The binder covers a patch of target surface that mixes acidic side chains with a nonpolar strip, mostly on helices and partly on loops. The target is the phage replisome organizer protein from *Lactococcus lactis*, which helps start replication of the phage's DNA. The binder is a minibinder of 82 residues. Structures and outcomes alike were computed from predicted interfaces; nothing here was measured.

Target sequence: MRGDKRREEERREDKKREEETENLFDNYFQIFSEFTKGIKPQPRIDAMHEFAELSPEQRSEAITGAKNYILWYQNSGNDIKFSKNAAVFLKDMIFIDYQEIPEEQSGYDPELGF
Starting binder sequence: SRRKRRLIERAFERLKRNNPMYAGVSLDRMREIMEELAASGNGRRKLRRIFPEDYRRDPRAFNAAFRDLKEFKRQKLKILRQ

Modelled complex:
């Protein structure tokens, strides 16, 4: 009886984590799918596999990065069909460069000298 | 600060230990490389142009080195924000 209750609690927590990851992925994927809607399809399955490989912190960063990347891309004047797709964006960890404005993302620190 | 410098230097040494491709690369040169990759629409292709022999010799190790470099950059940026 105690073993059954503990196993049921573990199943409920695992299911909750899976649902949270799926919800985060749906949010992430919608950012790209709305951006390219009517222009090009997004590779949902490939993107889902890449998203699942990320840590929870990286998943949050991916969502932030996707929003900022698309803002940057829309302001660039480039044709939307040449944008990075949702799967490559994760596979190549492009999102790390889109967390904040470019000056704050430079990586050079005058205090450190590099 | 001295603490941030030490953390970044340790992360960079780990990157070089795990990826012989970067063994002769200074931290300053690595910063320049990371800036070039960020400016490129195809950062993996840009890195291949910088290290063509490493790609030719072992494409799987090259791809691992690329991902490790991106993770190093991610860690560096997090340290700098502290």
């Amino acid at each position: 009886m105690r073993g059954d209750k503990r196993r049921e609690e573990e199943r409920r927590e695992d299911k909750k984590r899976e649902e949270e990851t799926e919800n985060l992925f749906d949010n992430y994927f919608q950012i790209f799918s709305e951006f390219t809607k009517g222009i090009k399809p997004q590779p949902r399955i490939d993107a889902m596999h890449e998203f699942a490989e990320l840590s929870p912190e990286q998943r949050s960063e991916a969502i932030t990065g996707a929003k900022n990347y698309i803002l940057w891309y829309q302001n660039s004047g480039n044709d939307i069909k040449f944008s990075k797709n949702a799967a490559v964006f994760l596979k190549d960890m492009i999102f790390i460069d889109y967390q904040e404005i470019p000056e704050e993302q430079s990586g050079y620190d005058p205090e450190l000298g590099f | 600060s001295r603490r941030k410098r030490r953390l970044i230097e340790r992360a960079f040494e780990r990157l070089k230990r795990n990826n012989p491709m970067y063994a002769g690369v200074s931290l300053d040169r690595m910063r320049e490389i990371m800036e070039e990759l960020a400016a490129s629409g195809n950062g993996r292709r840009k890195l291949r142009r910088i290290f063509p022999e490493d790609y030719r010799r072992d494409p799987r190790a090259f791809n691992a080195a690329f991902r490790d470099l991106k993770e190093f950059k991610r860690q560096k940026l997090k340290i700098l924000r502290q």

On the target, the acids of this patch are E57, E61, D92 and D97, and the nonpolar part is formed chiefly by M93, I94 and I96. Q58, W72, K84 and Y98 complete it. The starting binder met this surface mainly with its helix 5, where K73, R74 and K78 made salt bridges to target acids, K70 hydrogen-bonded to the backbone of D92, and F66 packed against D92. From helix 3, the binder's R44 also paired with D92. Each mutant below was built on the working design, meaning the best design so far, and replaced it only if it was predicted to bind better.

## Mutant 1: positions 71 and 74

Should the binder carry E to K at position 71 and R to Q at position 74, its affinity for the target was predicted to fall sharply. Both residues sit on helix 5. In the working design, the binder's E71 hydrogen-bonded to Q58 of the target, while R74 formed salt bridges with E57 and E61 and packed on Q58 and I96. The model could not place this mutant reliably, so its new contacts are unknown. One likely factor is that Q74, being neutral, could not replace those salt bridges. The working design stayed as it was.

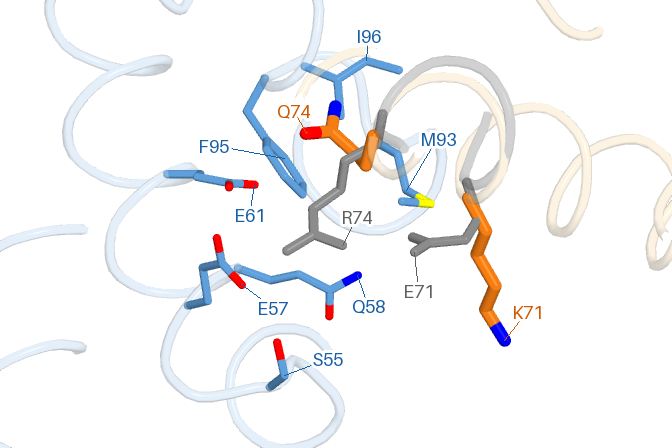
Binder substitutions E71K and R74Q, with the old side chains in gray, the new ones in orange and target residues including E57, Q58, E61 and I96 in blue; the mutant is laid onto the earlier design's pose. Here and below, any dashes link polar atoms that lie close in one sampled model; a bond that most other predictions lack is treated as absent in the text.

## Mutant 2: positions 73 and 77

Binding of this binder to the target, given K to P at position 73 and L to I at position 77, was predicted to drop by a plain margin. On helix 5, K73 had packed on the target's I96 and made a salt bridge with D97, and L77 had only grazed I96 and G107. No dependable placement emerged for the mutant. Proline carries no charge, so the loss of the bridge to D97 may have contributed, though the two substitutions were not separated. The working design was kept.

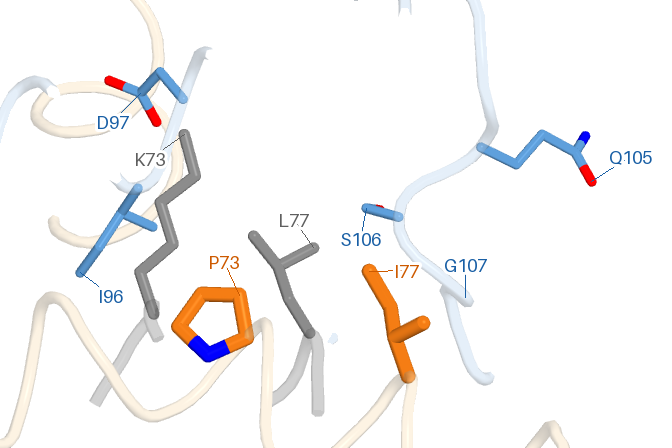
Binder substitutions K73P and L77I, drawn with target residues I96, D97 and G107 among their neighbors.

## Mutant 3: positions 77 and 78

Bearing the L to K substitution at position 77 and K to R at position 78, the binder was predicted to bind the target far less strongly. L77 lay at the edge of the target's I96 and G107, and its neighbor K78 held a salt bridge with E57. The mutant's pose was too uncertain to read contacts from. Since R78 kept its positive charge, the charged K77 beside nonpolar I96 is a reasonable suspect, but the pair was tested only together. The working design was unchanged.

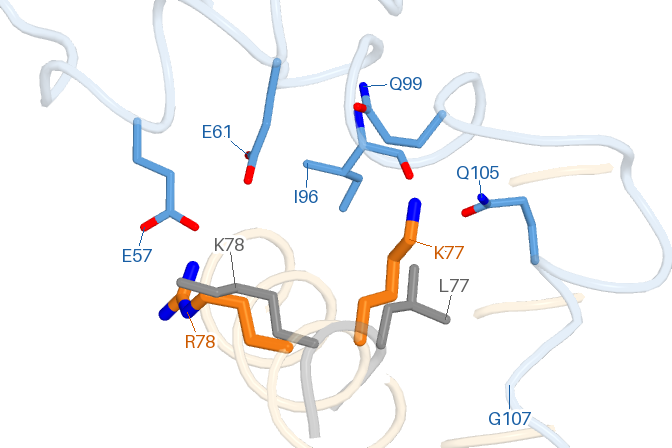
Binder substitutions L77K and K78R near target residues E57, E61 and I96, with the mutant laid onto the earlier design's pose.

## Mutant 4: positions 71 and 74

Should the binder carry E to Q at position 71 and R to Y at position 74, its affinity for the target was predicted to rise by a large margin. E71 gave up its hydrogen bond to the target's Q58, and Q71 packed on M93 instead. R74 had bridged E57 and E61; Y74 lost those charge pairs but packed on Q58, E61, M93 and I96, and hydrogen-bonded to E61. Elsewhere, K70 gained packing on D92, and the backbone hydrogen bond from G41 to K84 disappeared. The broad aromatic side chain of Y74 probably suited this mixed surface, although Q71 arrived with it and may share the credit. This mutant became the working design.

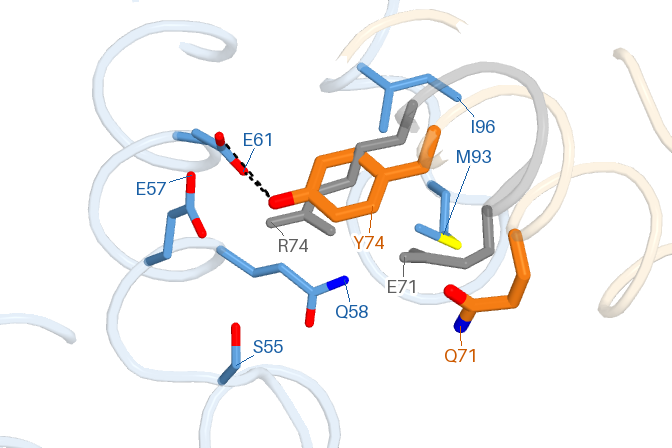
Binder substitutions E71Q and R74Y, shown with target residues Q58, E61, M93 and I96 among those nearby.

## Mutant 5: positions 67 and 71

Binding of this binder to the target, given R to E at position 67 and Q to E at position 71, was predicted to drop sharply. In the working design, R67 hydrogen-bonded to the backbone of the target's K91 and packed on M93, where Q71 also packed. In the mutant, E67 had no steady contact, E71 returned to hydrogen-bonding with Q58, and the whole binder sat differently. Two added negative charges may have been unwelcome near a surface rich in acids. The earlier working design stood.

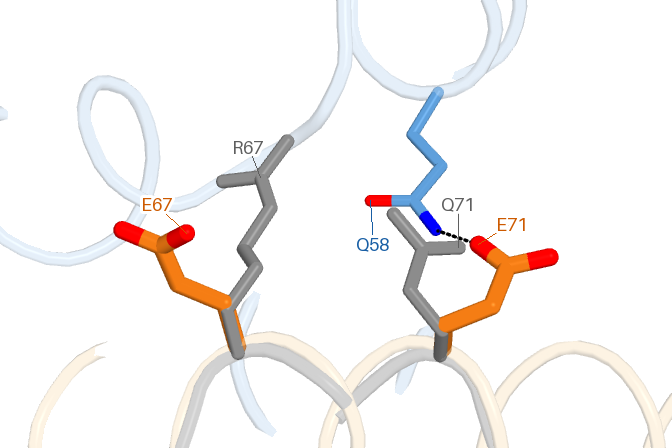
Binder substitutions R67E and Q71E near target residue Q58, with the old binder laid onto the new pose.

## Mutant 6: positions 41 and 66

Bearing the G to A substitution at position 41 and F to M at position 66, the binder was predicted to bind the target far less strongly. G41, in a loop, came only lightly against the target's K84, whereas F66 on helix 5 packed on D92. The mutant had no trustworthy pose, so the fate of either contact is unknown. Methionine is nonpolar like phenylalanine but lacks its aromatic ring, which may have mattered. Neither substitution can be blamed alone, and the working design remained.

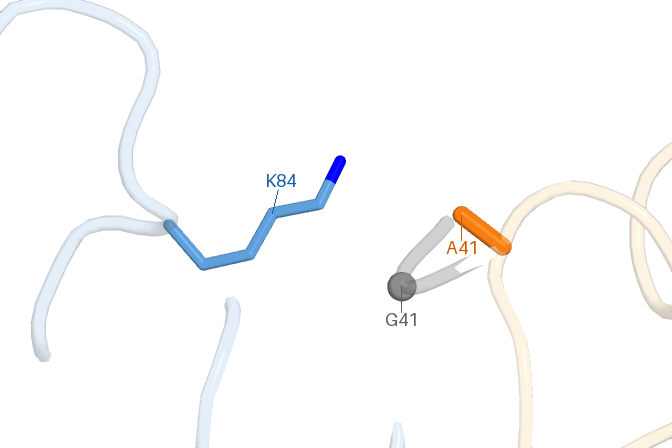
Binder substitution G41A beside target residue K84, with the mutant laid onto the earlier design's pose.

## Mutant 7: positions 66 and 81

Should the binder carry F to R at position 66 and R to N at position 81, its affinity for the target was predicted to fall sharply. F66 packed on D92 of the target, and R81, near the end of helix 5, made only slight contact with Q99. An arginine at 66 might have been expected to pair with D92, yet the model gave no confident placement to show whether it did. Loss of the aromatic ring is again a possible reason, in a mutant that also changed position 81. The working design carried on.

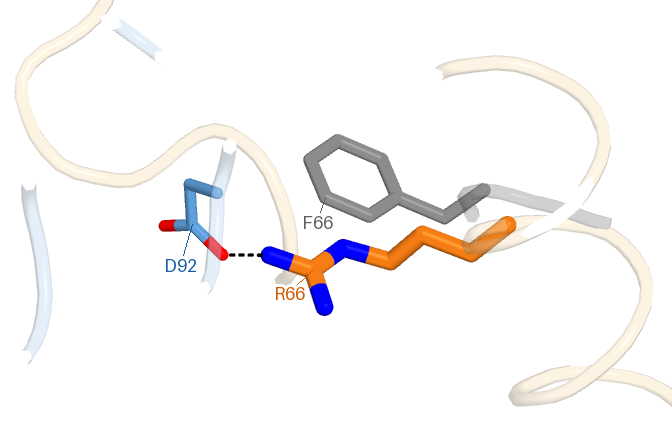
Binder substitution F66R, drawn with target residue D92.

## Mutant 8: positions 38 and 41

Binding of this binder to the target, given A to V at position 38 and G to T at position 41, was predicted to drop sharply. A38, on helix 2, had skirted the target's D97, and V38 did no more. G41 had touched K84 only lightly, while T41 made a backbone hydrogen bond to it. On contacts alone the mutant looked no poorer, so they do not explain the large fall. The working design was retained.

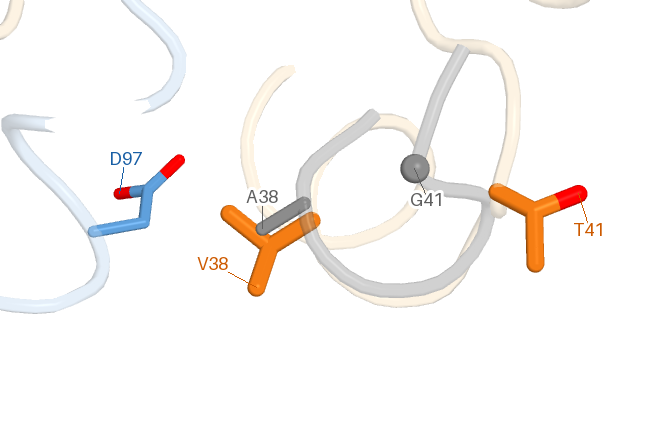
Binder substitutions A38V and G41T, drawn with target residue D97.

## Mutant 9: positions 77 and 78

Bearing the L to R substitution at position 77 and K to D at position 78, the binder was predicted to bind the target far less strongly. In the working design, L77 packed on the target's I96, and K78 made salt bridges with both E57 and E61. The mutant's contacts could not be resolved. D78 would have set a negative charge toward two acids, a likely source of repulsion, but R77 also changed the character of its position. The working design was not replaced.

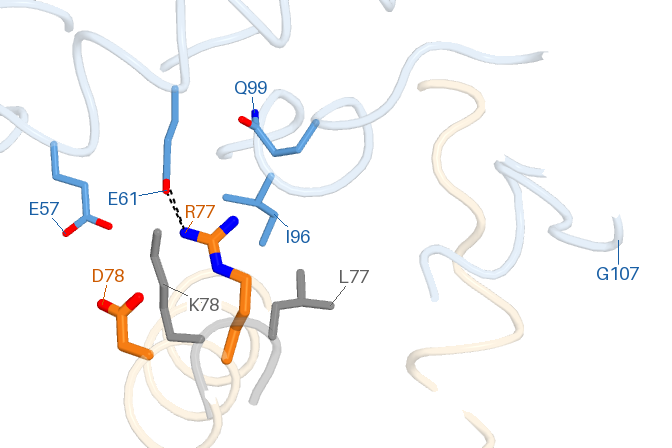
Binder substitutions L77R and K78D near target residues E57, E61 and I96.

## Mutant 10: positions 41 and 74

Should the binder carry G to R at position 41 and Y to F at position 74, its affinity for the target was predicted to fall sharply. G41 sat lightly against the target's K84. Y74 packed on Q58, E61, M93 and I96 and hydrogen-bonded to E61. The mutant's placement was unreliable, but phenylalanine has no hydroxyl and could not have kept that hydrogen bond through its side chain. The new R41 clouds the case, since it brought a positive charge near K84. The working design held its place.

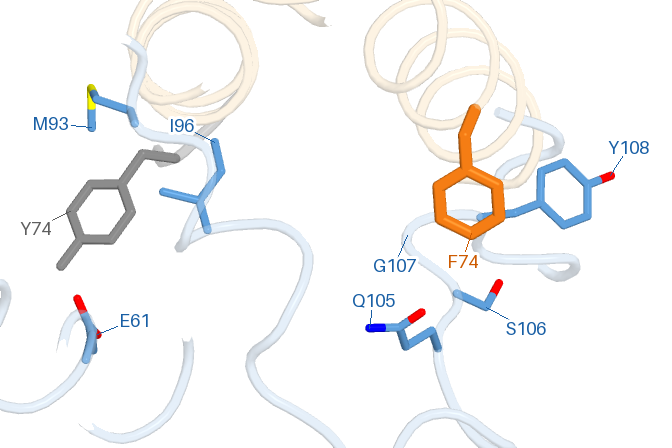
Binder substitution Y74F with target residues E61, M93 and I96 among those drawn, the mutant laid onto the earlier design's pose.

## Mutant 11: positions 71 and 80

Binding of this binder to the target, given Q to K at position 71 and L to N at position 80, was predicted to drop by a plain margin. Q71 had packed on the target's M93, and K71 merely brushed it. Position 80 had no steady contact before or after. Nearby, R67 moved against K91 of the target, bringing two positive charges close together. That crowding of like charge, along with the weaker hold on M93, may account for the drop. The working design stayed in force.

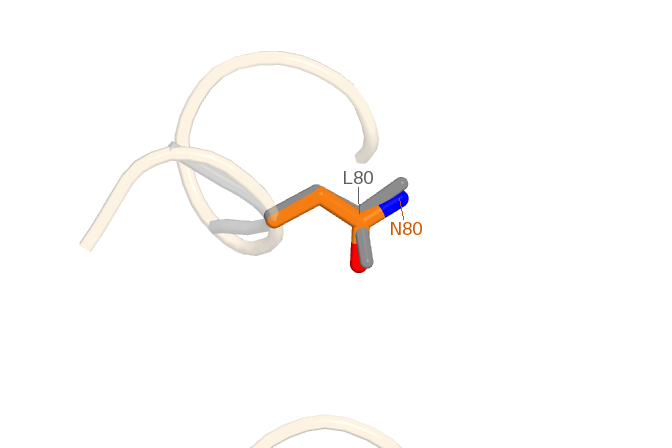
Binder substitution L80N, with the old binder laid onto the new pose and no target residue close enough to be drawn.

## Mutant 12: positions 66 and 67

Bearing the F to A substitution at position 66 and R to Q at position 67, the binder was predicted to bind the target far less strongly. F66 had packed on the target's D92, and the much smaller A66 made no steady contact. R67 had hydrogen-bonded to the backbone of K91 and packed on M93; Q67 hydrogen-bonded to the backbone of E53 instead, in a shifted pose. The lost bulk at 66 probably hurt, but the share due to each substitution is unknown. The working design was kept.

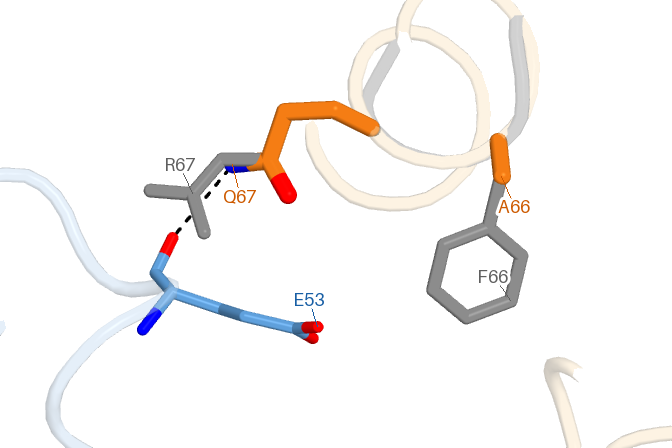
Binder substitutions F66A and R67Q near target residue E53, with the old binder laid onto the new pose.

## Mutant 13: positions 5 and 77

Should the binder carry R to H at position 5 and L to M at position 77, its affinity for the target was predicted to rise by a plain margin. Position 5, on helix 1, had no steady contact with the target before or after. L77 had packed on I96, and M77 did the same, as one nonpolar side chain standing in for another. A38 gained packing on D97, while K70 lost its packing on D92. These modest shifts do not clearly explain the gain, nor show which substitution brought it. This mutant became the new working design.

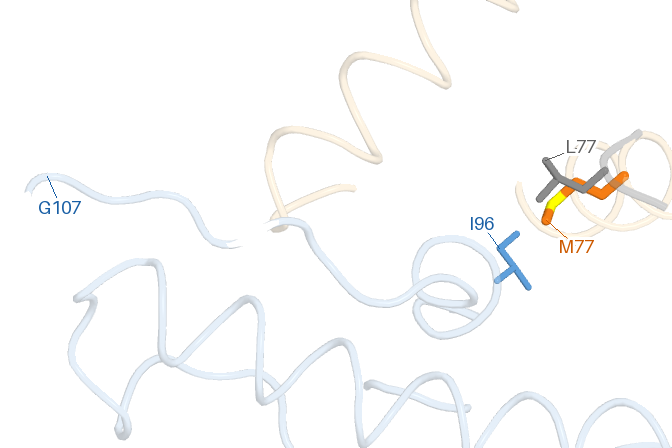
Binder substitution L77M, drawn with target residues I96 and G107.

## Mutant 14: positions 73 and 74

Binding of this binder to the target, given K to V at position 73 and Y to F at position 74, was predicted to drop sharply. K73 packed on the target's I96 and bridged D97, and Y74 packed on Q58, E61, M93 and I96 while hydrogen-bonding to E61. No reliable pose was found for the mutant. Valine lacks the charge to pair with D97, and phenylalanine lacks tyrosine's hydroxyl, so either loss could have contributed. The working design was unaltered.

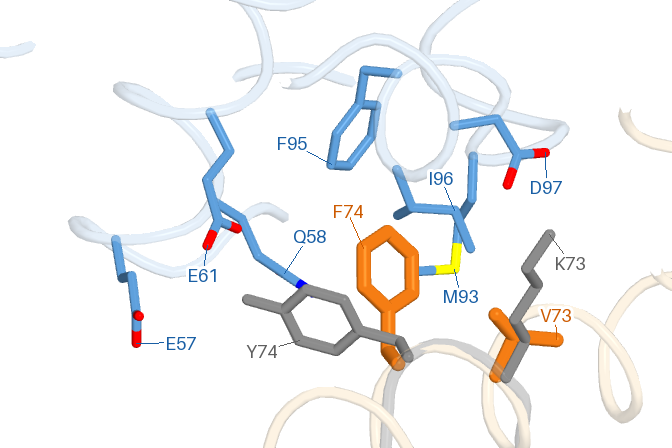
Binder substitutions K73V and Y74F near target residues Q58, E61, I96 and D97, with the mutant laid onto the earlier design's pose.

## Mutant 15: positions 44 and 81

Bearing the R to Y substitution at position 44 and R to Q at position 81, the binder was predicted to bind the target far less strongly. R44, on helix 3, had a salt bridge with the target's D92, and the uncharged Y44 made no steady contact. Position 81 was free of steady contact in both designs. The packing of A38 on D97 and of F66 on D92 was lost as well. Removing the positive charge at 44 is the likeliest cause, though R81Q was never tested apart from it. The working design remained.

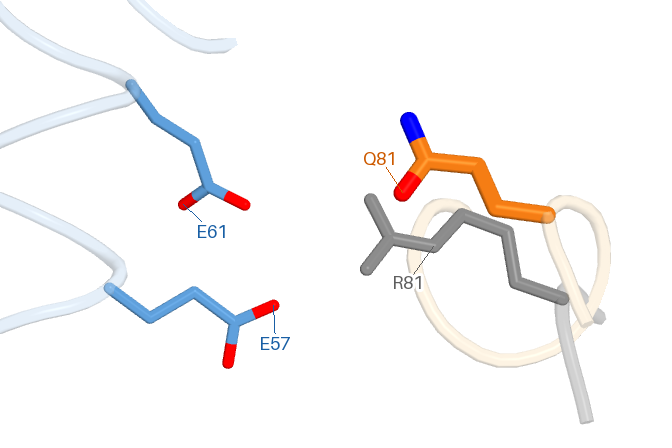
Binder substitution R81Q, drawn with target residues E57 and E61.

## Mutant 16: positions 70 and 81

Should the binder carry K to D at position 70 and R to L at position 81, its affinity for the target was predicted to fall sharply. K70 had hydrogen-bonded to the backbone of the target's D92 and packed on M93, whereas R81 had no steady contact. The mutant could not be placed with confidence. D70 would have put a negative charge close to D92, which probably counted against it. The working design was carried forward unchanged.

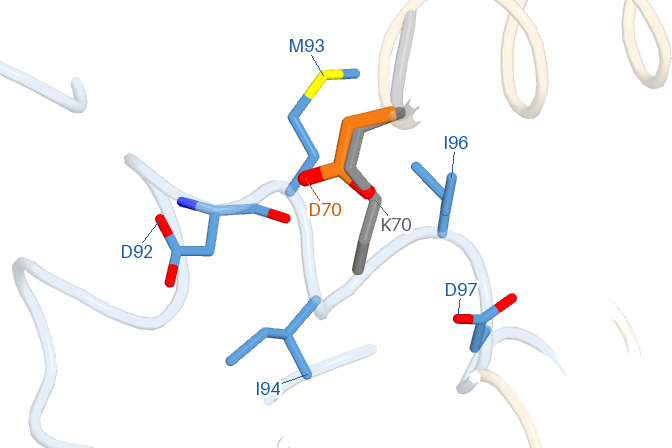
Binder substitution K70D near target residues D92, M93 and D97, with the mutant laid onto the earlier design's pose.

## Mutant 17: positions 39 and 71

Binding of this binder to the target, given A to M at position 39 and Q to G at position 71, was predicted to drop sharply. A39, on helix 2, lay lightly against the target's W72, and Q71 packed on M93. The mutant's pose was not dependable. Glycine has no side chain to pack on M93, which may explain part of the loss, while M39 was a much larger group near W72. The working design still stood.

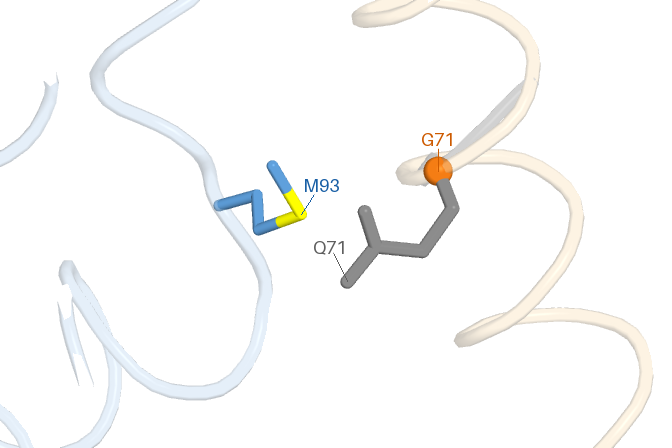
Binder substitution Q71G beside target residue M93, with the mutant laid onto the earlier design's pose.

## Mutant 18: positions 77 and 78

Bearing the M to L substitution at position 77 and K to R at position 78, the binder was predicted to bind the target far less strongly. M77 packed on the target's I96, and K78 bridged E57 and E61. The model gave no firm pose for the mutant. Leucine had packed on I96 in an earlier working design, and arginine keeps the positive charge, so neither polarity nor charge explains the size of the fall. The working design was not displaced.

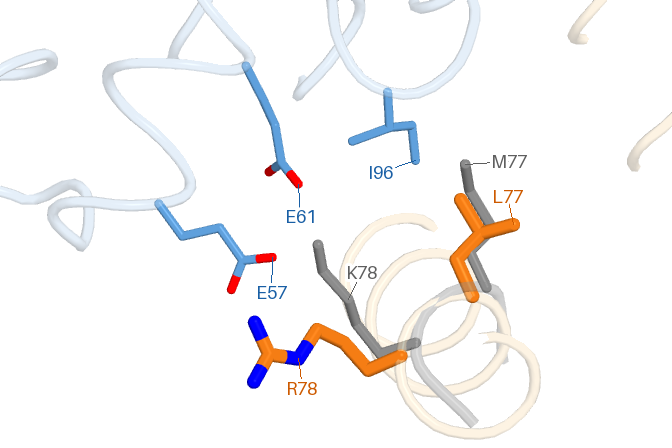
Binder substitutions M77L and K78R near target residues E57, E61 and I96, with the mutant laid onto the earlier design's pose.

## The final design

The best design overall was mutant 13, which carried H5, Q71, Y74 and M77 in place of the starting residues. It was predicted to bind far more strongly than the starting binder, through a confidently modelled interface.

Final binder sequence: SRRKHRLIERAFERLKRNNPMYAGVSLDRMREIMEELAASGNGRRKLRRIFPEDYRRDPRAFNAAFRDLKQFKYQKMKILRQ

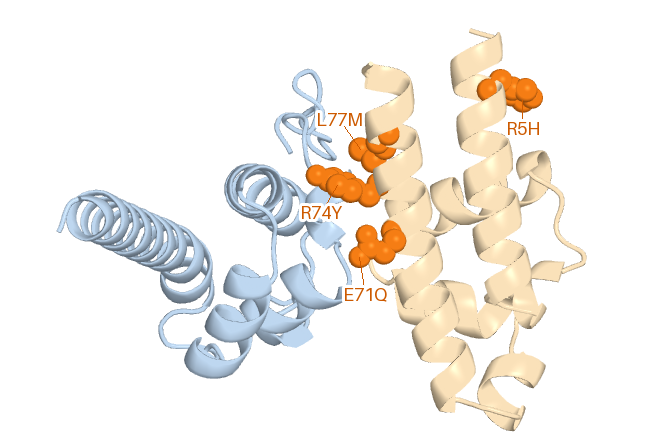
The whole final complex, with the target in pale blue, the binder in pale orange and the side chains that differ from the start as orange spheres.

## What this target wants from a binder

The predictions favor a binder whose helix 5 sets positive charges against the target's acids and less polar groups against M93 and I96. K73 and K78 answer D97 and the pair E57 and E61, while R44 on helix 3 answers D92. K70 holds the backbone of D92. Every mutant that changed one of these four was predicted to bind worse, including both that put arginine at 78, so lysine is the safer choice there.

Position 74 favors tyrosine, which combines aromatic packing with a hydrogen bond to E61; both mutants with phenylalanine fell sharply. Position 66 favors phenylalanine against D92, since methionine, arginine and alanine all came with large drops. Position 77 suits a nonpolar side chain against I96, with methionine in the best design, and position 71 suits glutamine against M93. R67 is best left alone, as both of its replacements came with a shifted pose.

The predictions advise against acids at 67, 70 and 78, against charged residues at 77, and against changing the small residues at 38, 39 and 41, though the contacts do not always show why. Nearly all of these substitutions were made in pairs, so each lesson about a single position remains an inference.